Client: The target is a dinitrogenase iron-molybdenum cofactor biosynthesis domain-containing protein from Campylobacterales.

Target sequence: MNRIVFPTNENMSYLSKVESSFEESNYLTVLDVTGQNITEVKLIKNTHPHTSDDIIKECKENHFNVLILPNKENLPIEELKENGTSVFIATEHKNVLSTFSDFVQDKLIKVK

Starting minibinder: NKLAKAKELLEEFAEEFKENASKSKNSDKVLDYMDDLSDADDKEDFLDVLDDVIDFLEDVIKESGGSFGFFGPVGQFVIALLFFKALKEYLNQ

The predicted pose of the binder on its target:
Amino acid sequence: MNRIVFPTNENMSYLSKVESSFEESNYLTVLDVTGQNITEVKLIKNTHPHTSDDIIKECKENHFNVLILPNKENLPIEELKENGTSVFIATEHKNVLSTFSDFVQDKLIKVK
Amino acid sequence: NKLAKAKELLEEFAEEFKENASKSKNSDKVLDYMDDLSDADDKEDFLDVLDDVIDFLEDVIKESGGSFGFFGPVGQFVIALLFFKALKEYLNQ
Repeated sequence: MNRIVFPTNENMSYLSKVESSFEESNYLTVLDVTGQNITEVKLIKNTHPHTSDDIIKECKENHFNVLILPNKENLPIEELKENGTSVFIATEHKNVLSTFSDFVQDKLIKVK
Repeated sequence: NKLAKAKELLEEFAEEFKENASKSKNSDKVLDYMDDLSDADDKEDFLDVLDDVIDFLEDVIKESGGSFGFFGPVGQFVIALLFFKALKEYLNQ
């Protein structure tokens, strides 16, 4: 099972639009995925962590395995990777489902 | 109005599906269902067509046996199935 996380502002499940950054969205939409099957969709309020350490802690405590968003600016990429969270770049203006489709087709760039 | 929102979401998805879909008899049928959904006059007719396209897609995916095809043309049908299921759930809230 992988937990895949998207910054979102809407409560429309995986039809919600992916927002530009992790820090600015109202919510996080979390997909629990086994293979290509979405087994659960969760909406959680974004706590808006202010520091790299807080971002790392939140991802570690919630077991977020993948973070997908258009703008990686100010994300502690290496530390997230070391703590089990990979970051992928989403296309602007797409919803969670469309972005997930891109992800499972290996169309997204993994941030190194 | 939920039906109007559902049709708006459908138009966006249909455009994306047309751009990304591998042309096949099955993808043509999905496009035909989306035309029927767009033309539905009320929520009851829309949901009836939704049930039909969901059943069709479940059969397409089942007939592929869940084999190695999920990363190819079958993947587009898995995504479409997820879309139509979310749309159905939205309309039934």

Consultant: All structures and binding effects here are computed predictions, not laboratory measurements.

Client: What does F83I, in the binder's fourth helix, do?

Consultant: It is predicted to impair binding severely. F83 rests against the target's L15, whereas the mutant has no reliable placement on the target. Isoleucine is also hydrophobic, but its shorter, branched shape probably cannot fill the ring's space. The starting design remains the reference, the best so far, on which each replacement is made and judged.

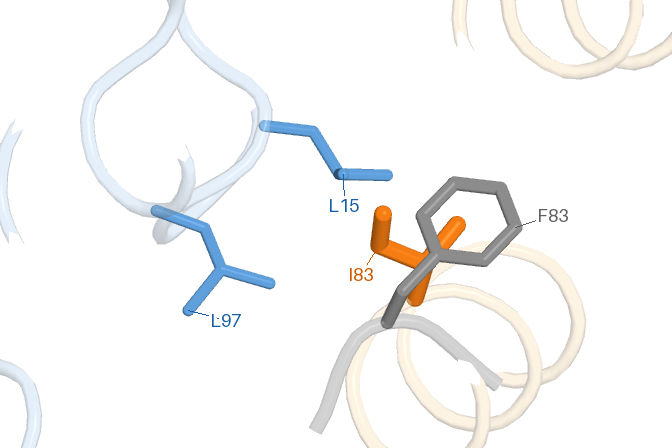
F83I, with the old side chain in gray, the new one in orange, and target residues L15 and L97 in blue. Here and below, any dashes link polar atoms that lie close in one sampled model; the text counts only contacts that most of the models share.

Client: What about F71Y, in a binder loop?

Consultant: This is predicted to improve binding. Tyrosine keeps the ring's packing against the target's Q36 and V104, and the binder's F70 gains contact with target N37. A hydroxyl may suit this partly polar patch, though no new hydrogen bond clearly accounts for the gain. The mutant becomes the reference.

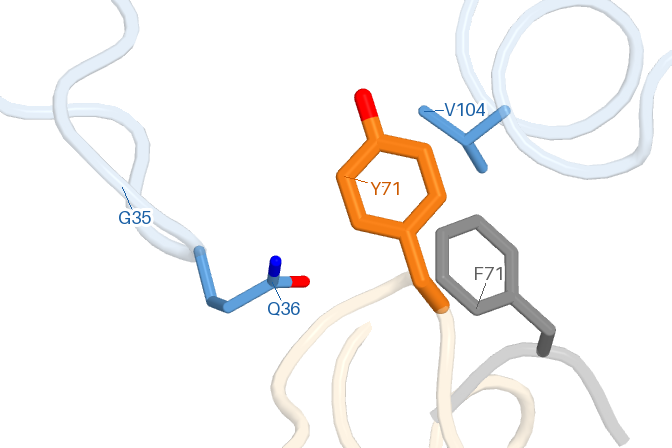
F71Y with target residues G35, Q36 and V104.

Client: And E12D, in the binder's first helix?

Consultant: The replacement is predicted to impair binding. E12 forms a salt bridge with the target's K17, which aspartate, equally charged but shorter, hardly reaches. The bridge from binder E16 to target K94 also goes, as does binder F70's contact with target N37. E12 stays.

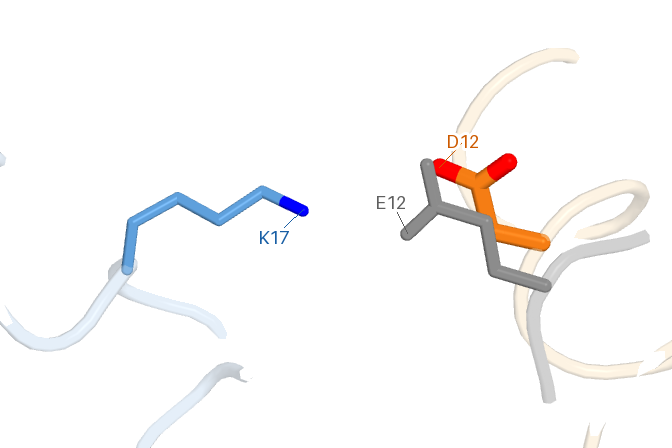
E12D beside target residue K17.

Client: How does F68V, in the binder's loop, fare?

Consultant: It is predicted to impair binding, so F68 is kept. Either residue only grazes the target's Q36. Binder Y71 gains contacts with target V104, Q105 and D106, while binder F70 loses target N37. These mixed changes don't explain the result; perhaps the larger ring supports the loop's shape.

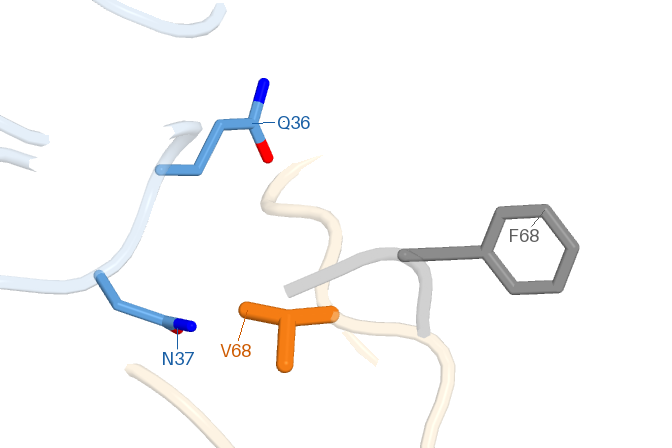
F68V with target residues Q36 and N37.

Client: What happens with E16K, in the binder's first helix?

Consultant: Binding is predicted to be greatly impaired. In the reference, E16 makes a salt bridge with the target's K94 and a hydrogen bond to its S98, despite lying near the negative target residue D102. Lysine makes neither, merely brushing target H93 and K94, and may be repelled by the latter. Binder F70 also leaves target Q36 and N37. A new bridge from binder K5 to target E10 doesn't compensate, and E16 stays.

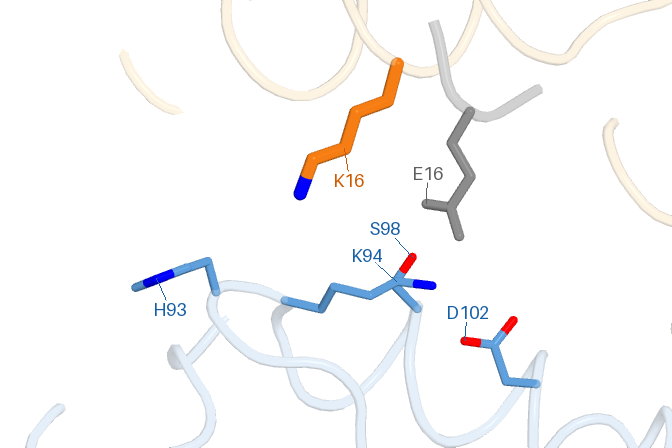
E16K with target residues H93, K94, S98 and D102.

Client: What does G69Q do in the binder's loop?

Consultant: Predicted binding is about the same, so the reference stands. Glutamine, like glycine, only skims the target's Q36. Elsewhere, binder K5 gains a bridge to target E10, while binder E16 loses target K94 and binder F70 loses target Q36 and N37. Those shifts may offset one another.

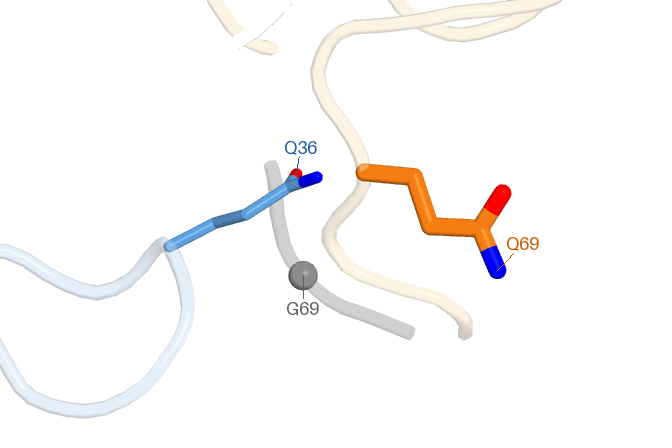
G69Q beside target residue Q36.

Client: And E16Q, in the binder's first helix?

Consultant: It is predicted to impair binding sharply. Glutamine keeps the hydrogen bond to the target's S98 but cannot form the salt bridge with its K94, and binder F70 loses target N37. Since glutamine is nearly glutamate's shape, the negative charge seems to be what matters. The reference keeps E16.

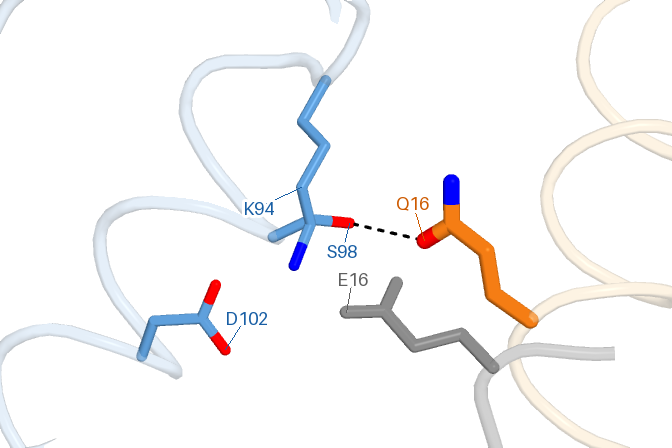
E16Q with target residues K94, S98 and D102.

Client: What about A86Y, in the binder's fourth helix?

Consultant: The prediction is impaired binding. A86 sits against the target's Y14 and L15. Tyrosine retains those contacts, extends to target M12 and S13, and hydrogen-bonds to the M12 backbone, yet binder E16 loses its bridge to target K94. The bulky ring may shift how the binder sits, costing more than the added contacts repay. Alanine stays.

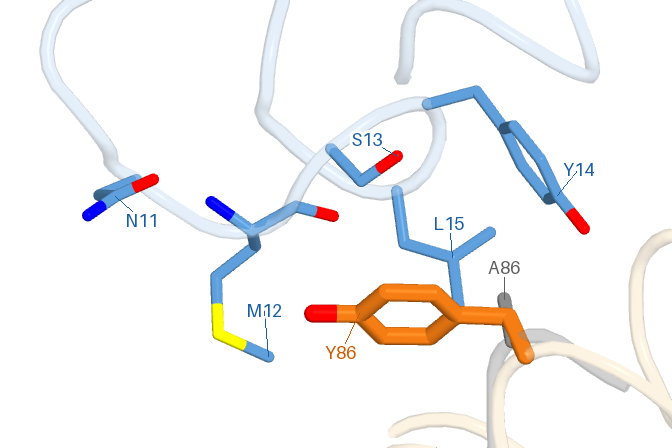
A86Y with target residues N11, M12, S13, Y14 and L15.

Client: How does L9K, in the binder's first helix, turn out?

Consultant: It is predicted to improve binding. Leucine scarcely meets the target's M12 and L15. Lysine lies along M12, hydrogen-bonds to the L15 backbone and forms a salt bridge with target E10, so its hydrocarbon stem and charged tip both appear useful.

Binder K5 also engages target E10 and M12, and binder F70 trades packing against target Q36 for S101. The bridges from binder E12 and E16 to target K17 and K94 are lost. This mutant, carrying F71Y and L9K, becomes the reference.

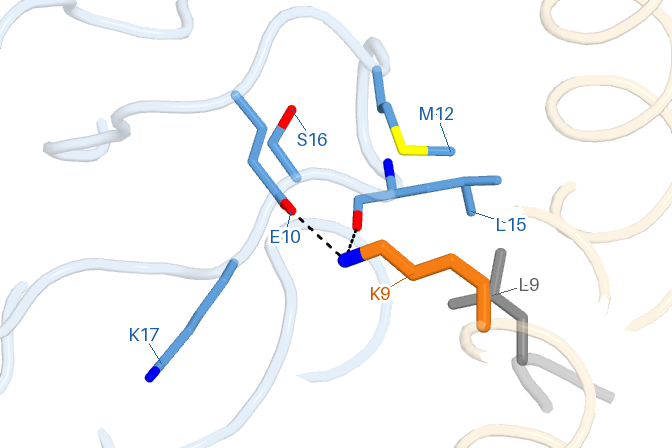
L9K with target residues E10, M12, L15, S16 and K17.

Client: What comes of G75F, in the binder's fourth helix?

Consultant: Binding is predicted to be essentially unchanged. Glycine has no lasting target contact, while phenylalanine lies against the target's S101, V104 and Q105. However, binder F70 moves from target S101 to Q36, and binder Y71 loses the hydrogen bond it now makes to target V104's backbone. The ring may simply compete with the loop for this surface. It isn't carried forward.

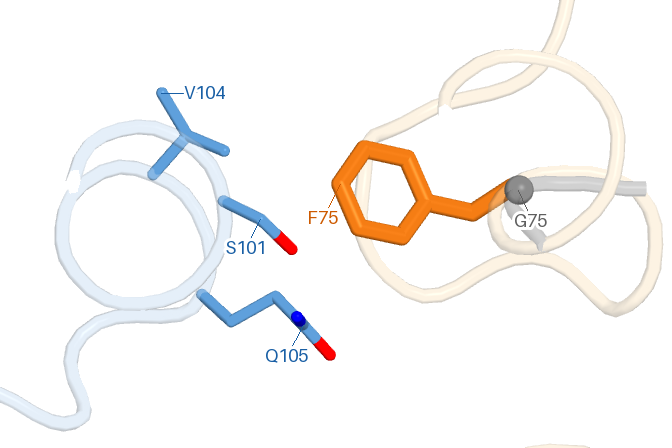
G75F with target residues S101, V104 and Q105.

Client: And E63A, in the binder's third helix?

Consultant: It makes no appreciable difference to predicted binding. Neither residue has a stable contact with the target, which probably explains why removing the charge matters little. The reference is unchanged.

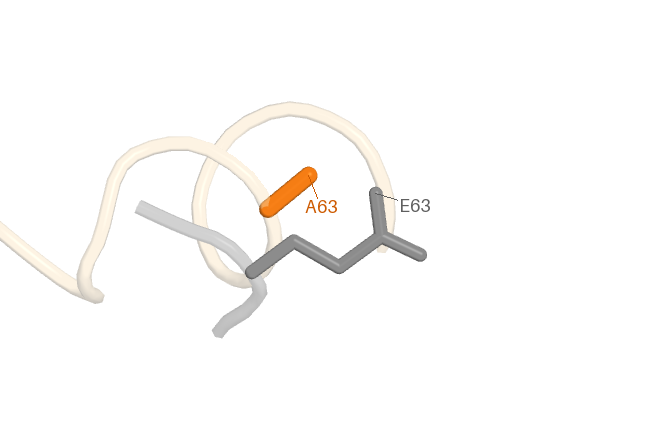
E63A, with no target residue close enough to be drawn.

Client: What does A86S, in the binder's fourth helix, do?

Consultant: It is predicted to impair binding greatly. Serine keeps alanine's contact with the target's L15 but loses its Y14. Binder Y71 also loses its hold on target V104 and Q105, amid other gains and losses. Although serine is small, burying its hydroxyl against this hydrophobic patch is probably costly. A86 stays.

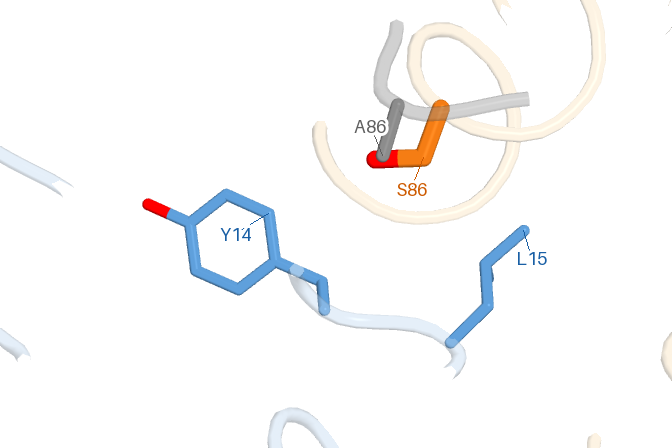
A86S with target residues Y14 and L15.

Client: What about N20D, in the binder's first helix?

Consultant: Predicted binding stays about level. Neither asparagine nor aspartate consistently reaches the target, so the added charge appears to have no partner. The replacement isn't adopted.

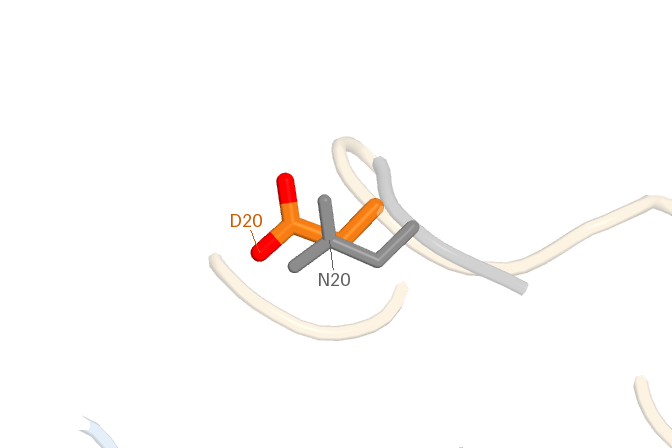
N20D, with no target residue near enough to show.

Client: How does A86L, in the binder's fourth helix, fare?

Consultant: A severe impairment of binding is predicted, with no dependable bound arrangement to inspect. Leucine probably crowds the target's Y14 and L15, where alanine fits closely. With tyrosine and serine also unfavorable, the position seems to need something both small and nonpolar, though size alone can't explain why tyrosine is better tolerated. Alanine remains.

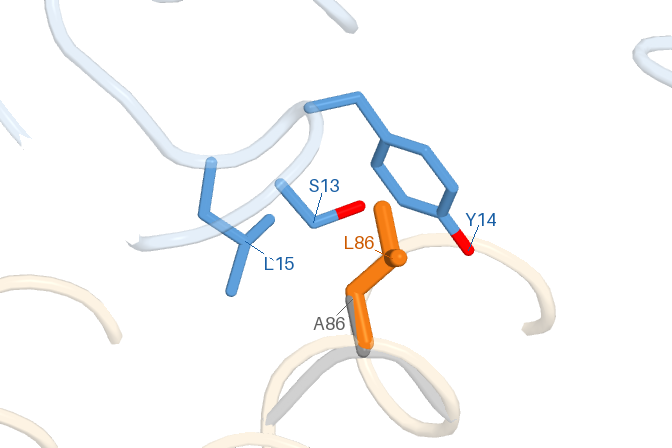
A86L laid onto the reference's pose, with target residues S13, Y14 and L15.

Client: What does E16K do now that the binder carries L9K?

Consultant: Here too it is predicted to impair binding strongly. E16's hydrogen bond to the target's S98 disappears, leaving lysine in faint contact with target H93, although binder F70 gains target Q105. This reference already lacks the bridge to target K94, so losing that cannot be the whole explanation. Glutamate may also suit the surrounding charges, and it stays.

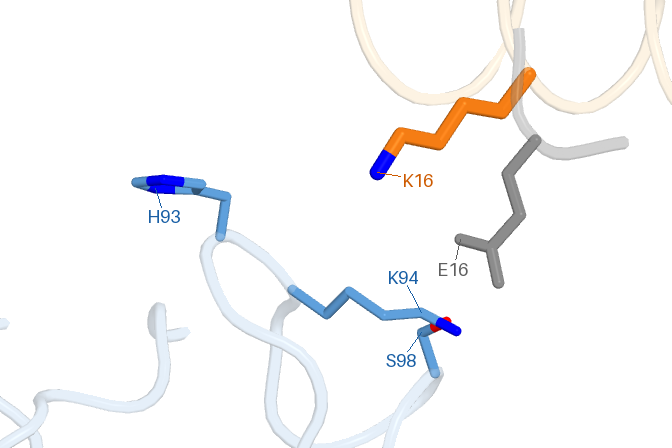
E16K with target residues H93, K94 and S98.

Client: And Y90D, in the binder's fourth helix?

Consultant: This replacement is predicted to impair binding. Y90 covers the target's M12, which the short, charged aspartate hardly contacts. Binder K5 and K9 lose their bridges to target E10, and K5 leaves M12. New contacts elsewhere, including a hydrogen bond from binder N20 to target K107, don't make up for it. A carboxylate probably suits methionine's oily surface poorly, and Y90 is kept.

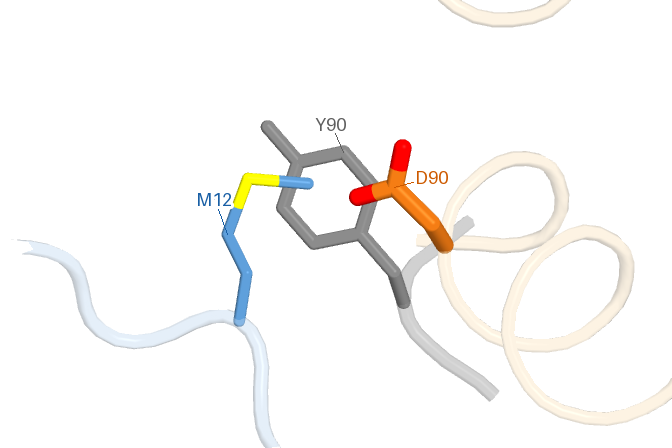
Y90D beside target residue M12.

Client: What happens with I79N, in the same binder helix?

Consultant: Binding is predicted to be impaired. Isoleucine nestles against the target's L97 and S101, while asparagine only brushes them. A polar amide is likely a poor substitute for hydrocarbon next to leucine. I79 stays.

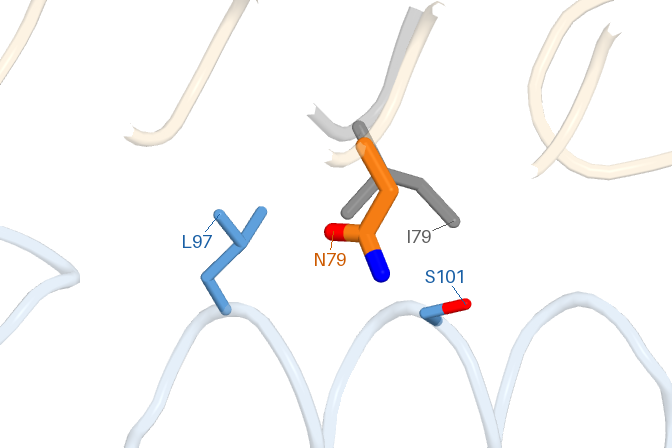
I79N with target residues L97 and S101.

Client: What about Y90V, also in that helix?

Consultant: Predicted binding is much the same. Valine preserves the packing against the target's M12, and binder F70 gains contact with target Q105. Set beside Y90D, this suggests that nonpolar contact matters here more than an aromatic ring. The reference keeps tyrosine.

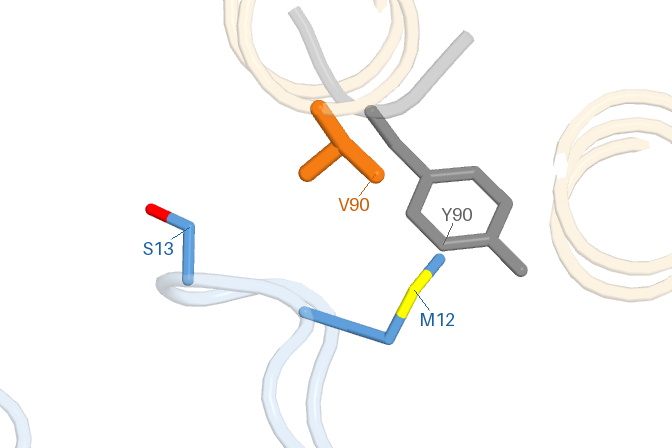
Y90V with target residues M12 and S13.

Client: Which design comes out best overall?

Consultant: The one carrying F71Y and L9K. Together they are predicted to improve binding greatly over the start, and the interface is modelled with confidence.

Final sequence: NKLAKAKEKLEEFAEEFKENASKSKNSDKVLDYMDDLSDADDKEDFLDVLDDVIDFLEDVIKESGGSFGFYGPVGQFVIALLFFKALKEYLNQ

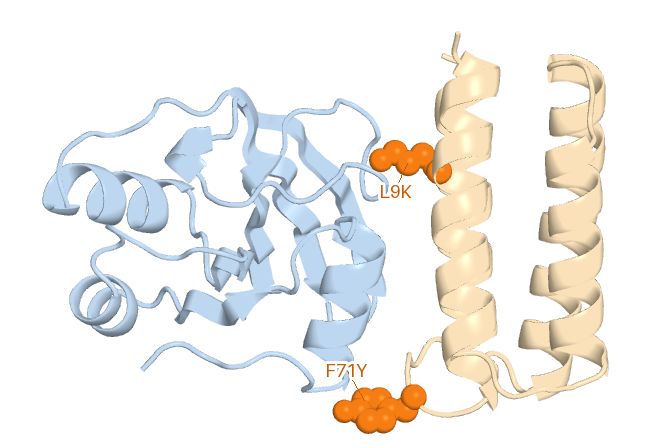
The final complex, with the target in pale blue, the binder in pale orange, and side chains that differ from the start as orange spheres.

Client: So what does this target want from a binder?

Consultant: The predictions favor a closely fitted hydrophobic face on the binder's fourth helix. There, I79, L82, F83, A86 and L87 cover the target's Y14, L15 and L97. Among the residues tried, binder position 79 prefers isoleucine, 83 the aromatic ring and 86 alanine, while 90 accepts tyrosine or valine against target M12.

On the binder's first helix, they favor lysine at 9, joining K5 against the target's E10 and M12, and glutamate at 16, facing target S98 and K94. Glutamate also beats aspartate at binder position 12, although its salt bridge is absent from the final design.

In the binder's loop, they favor aromatic residues. F68 is preferred to valine, and F70 lies against target F100, S101 and V104. In the final model, binder Y71 meets target Q105 and hydrogen-bonds to target D106 and the V104 backbone.

They argue against neutralizing or reversing the binder's charge at 16, swapping its ring at 83 for isoleucine, enlarging 86, or putting small polar residues at 79, 86 or 90. Extra contacts alone, as with A86Y and G75F, need not improve predicted binding.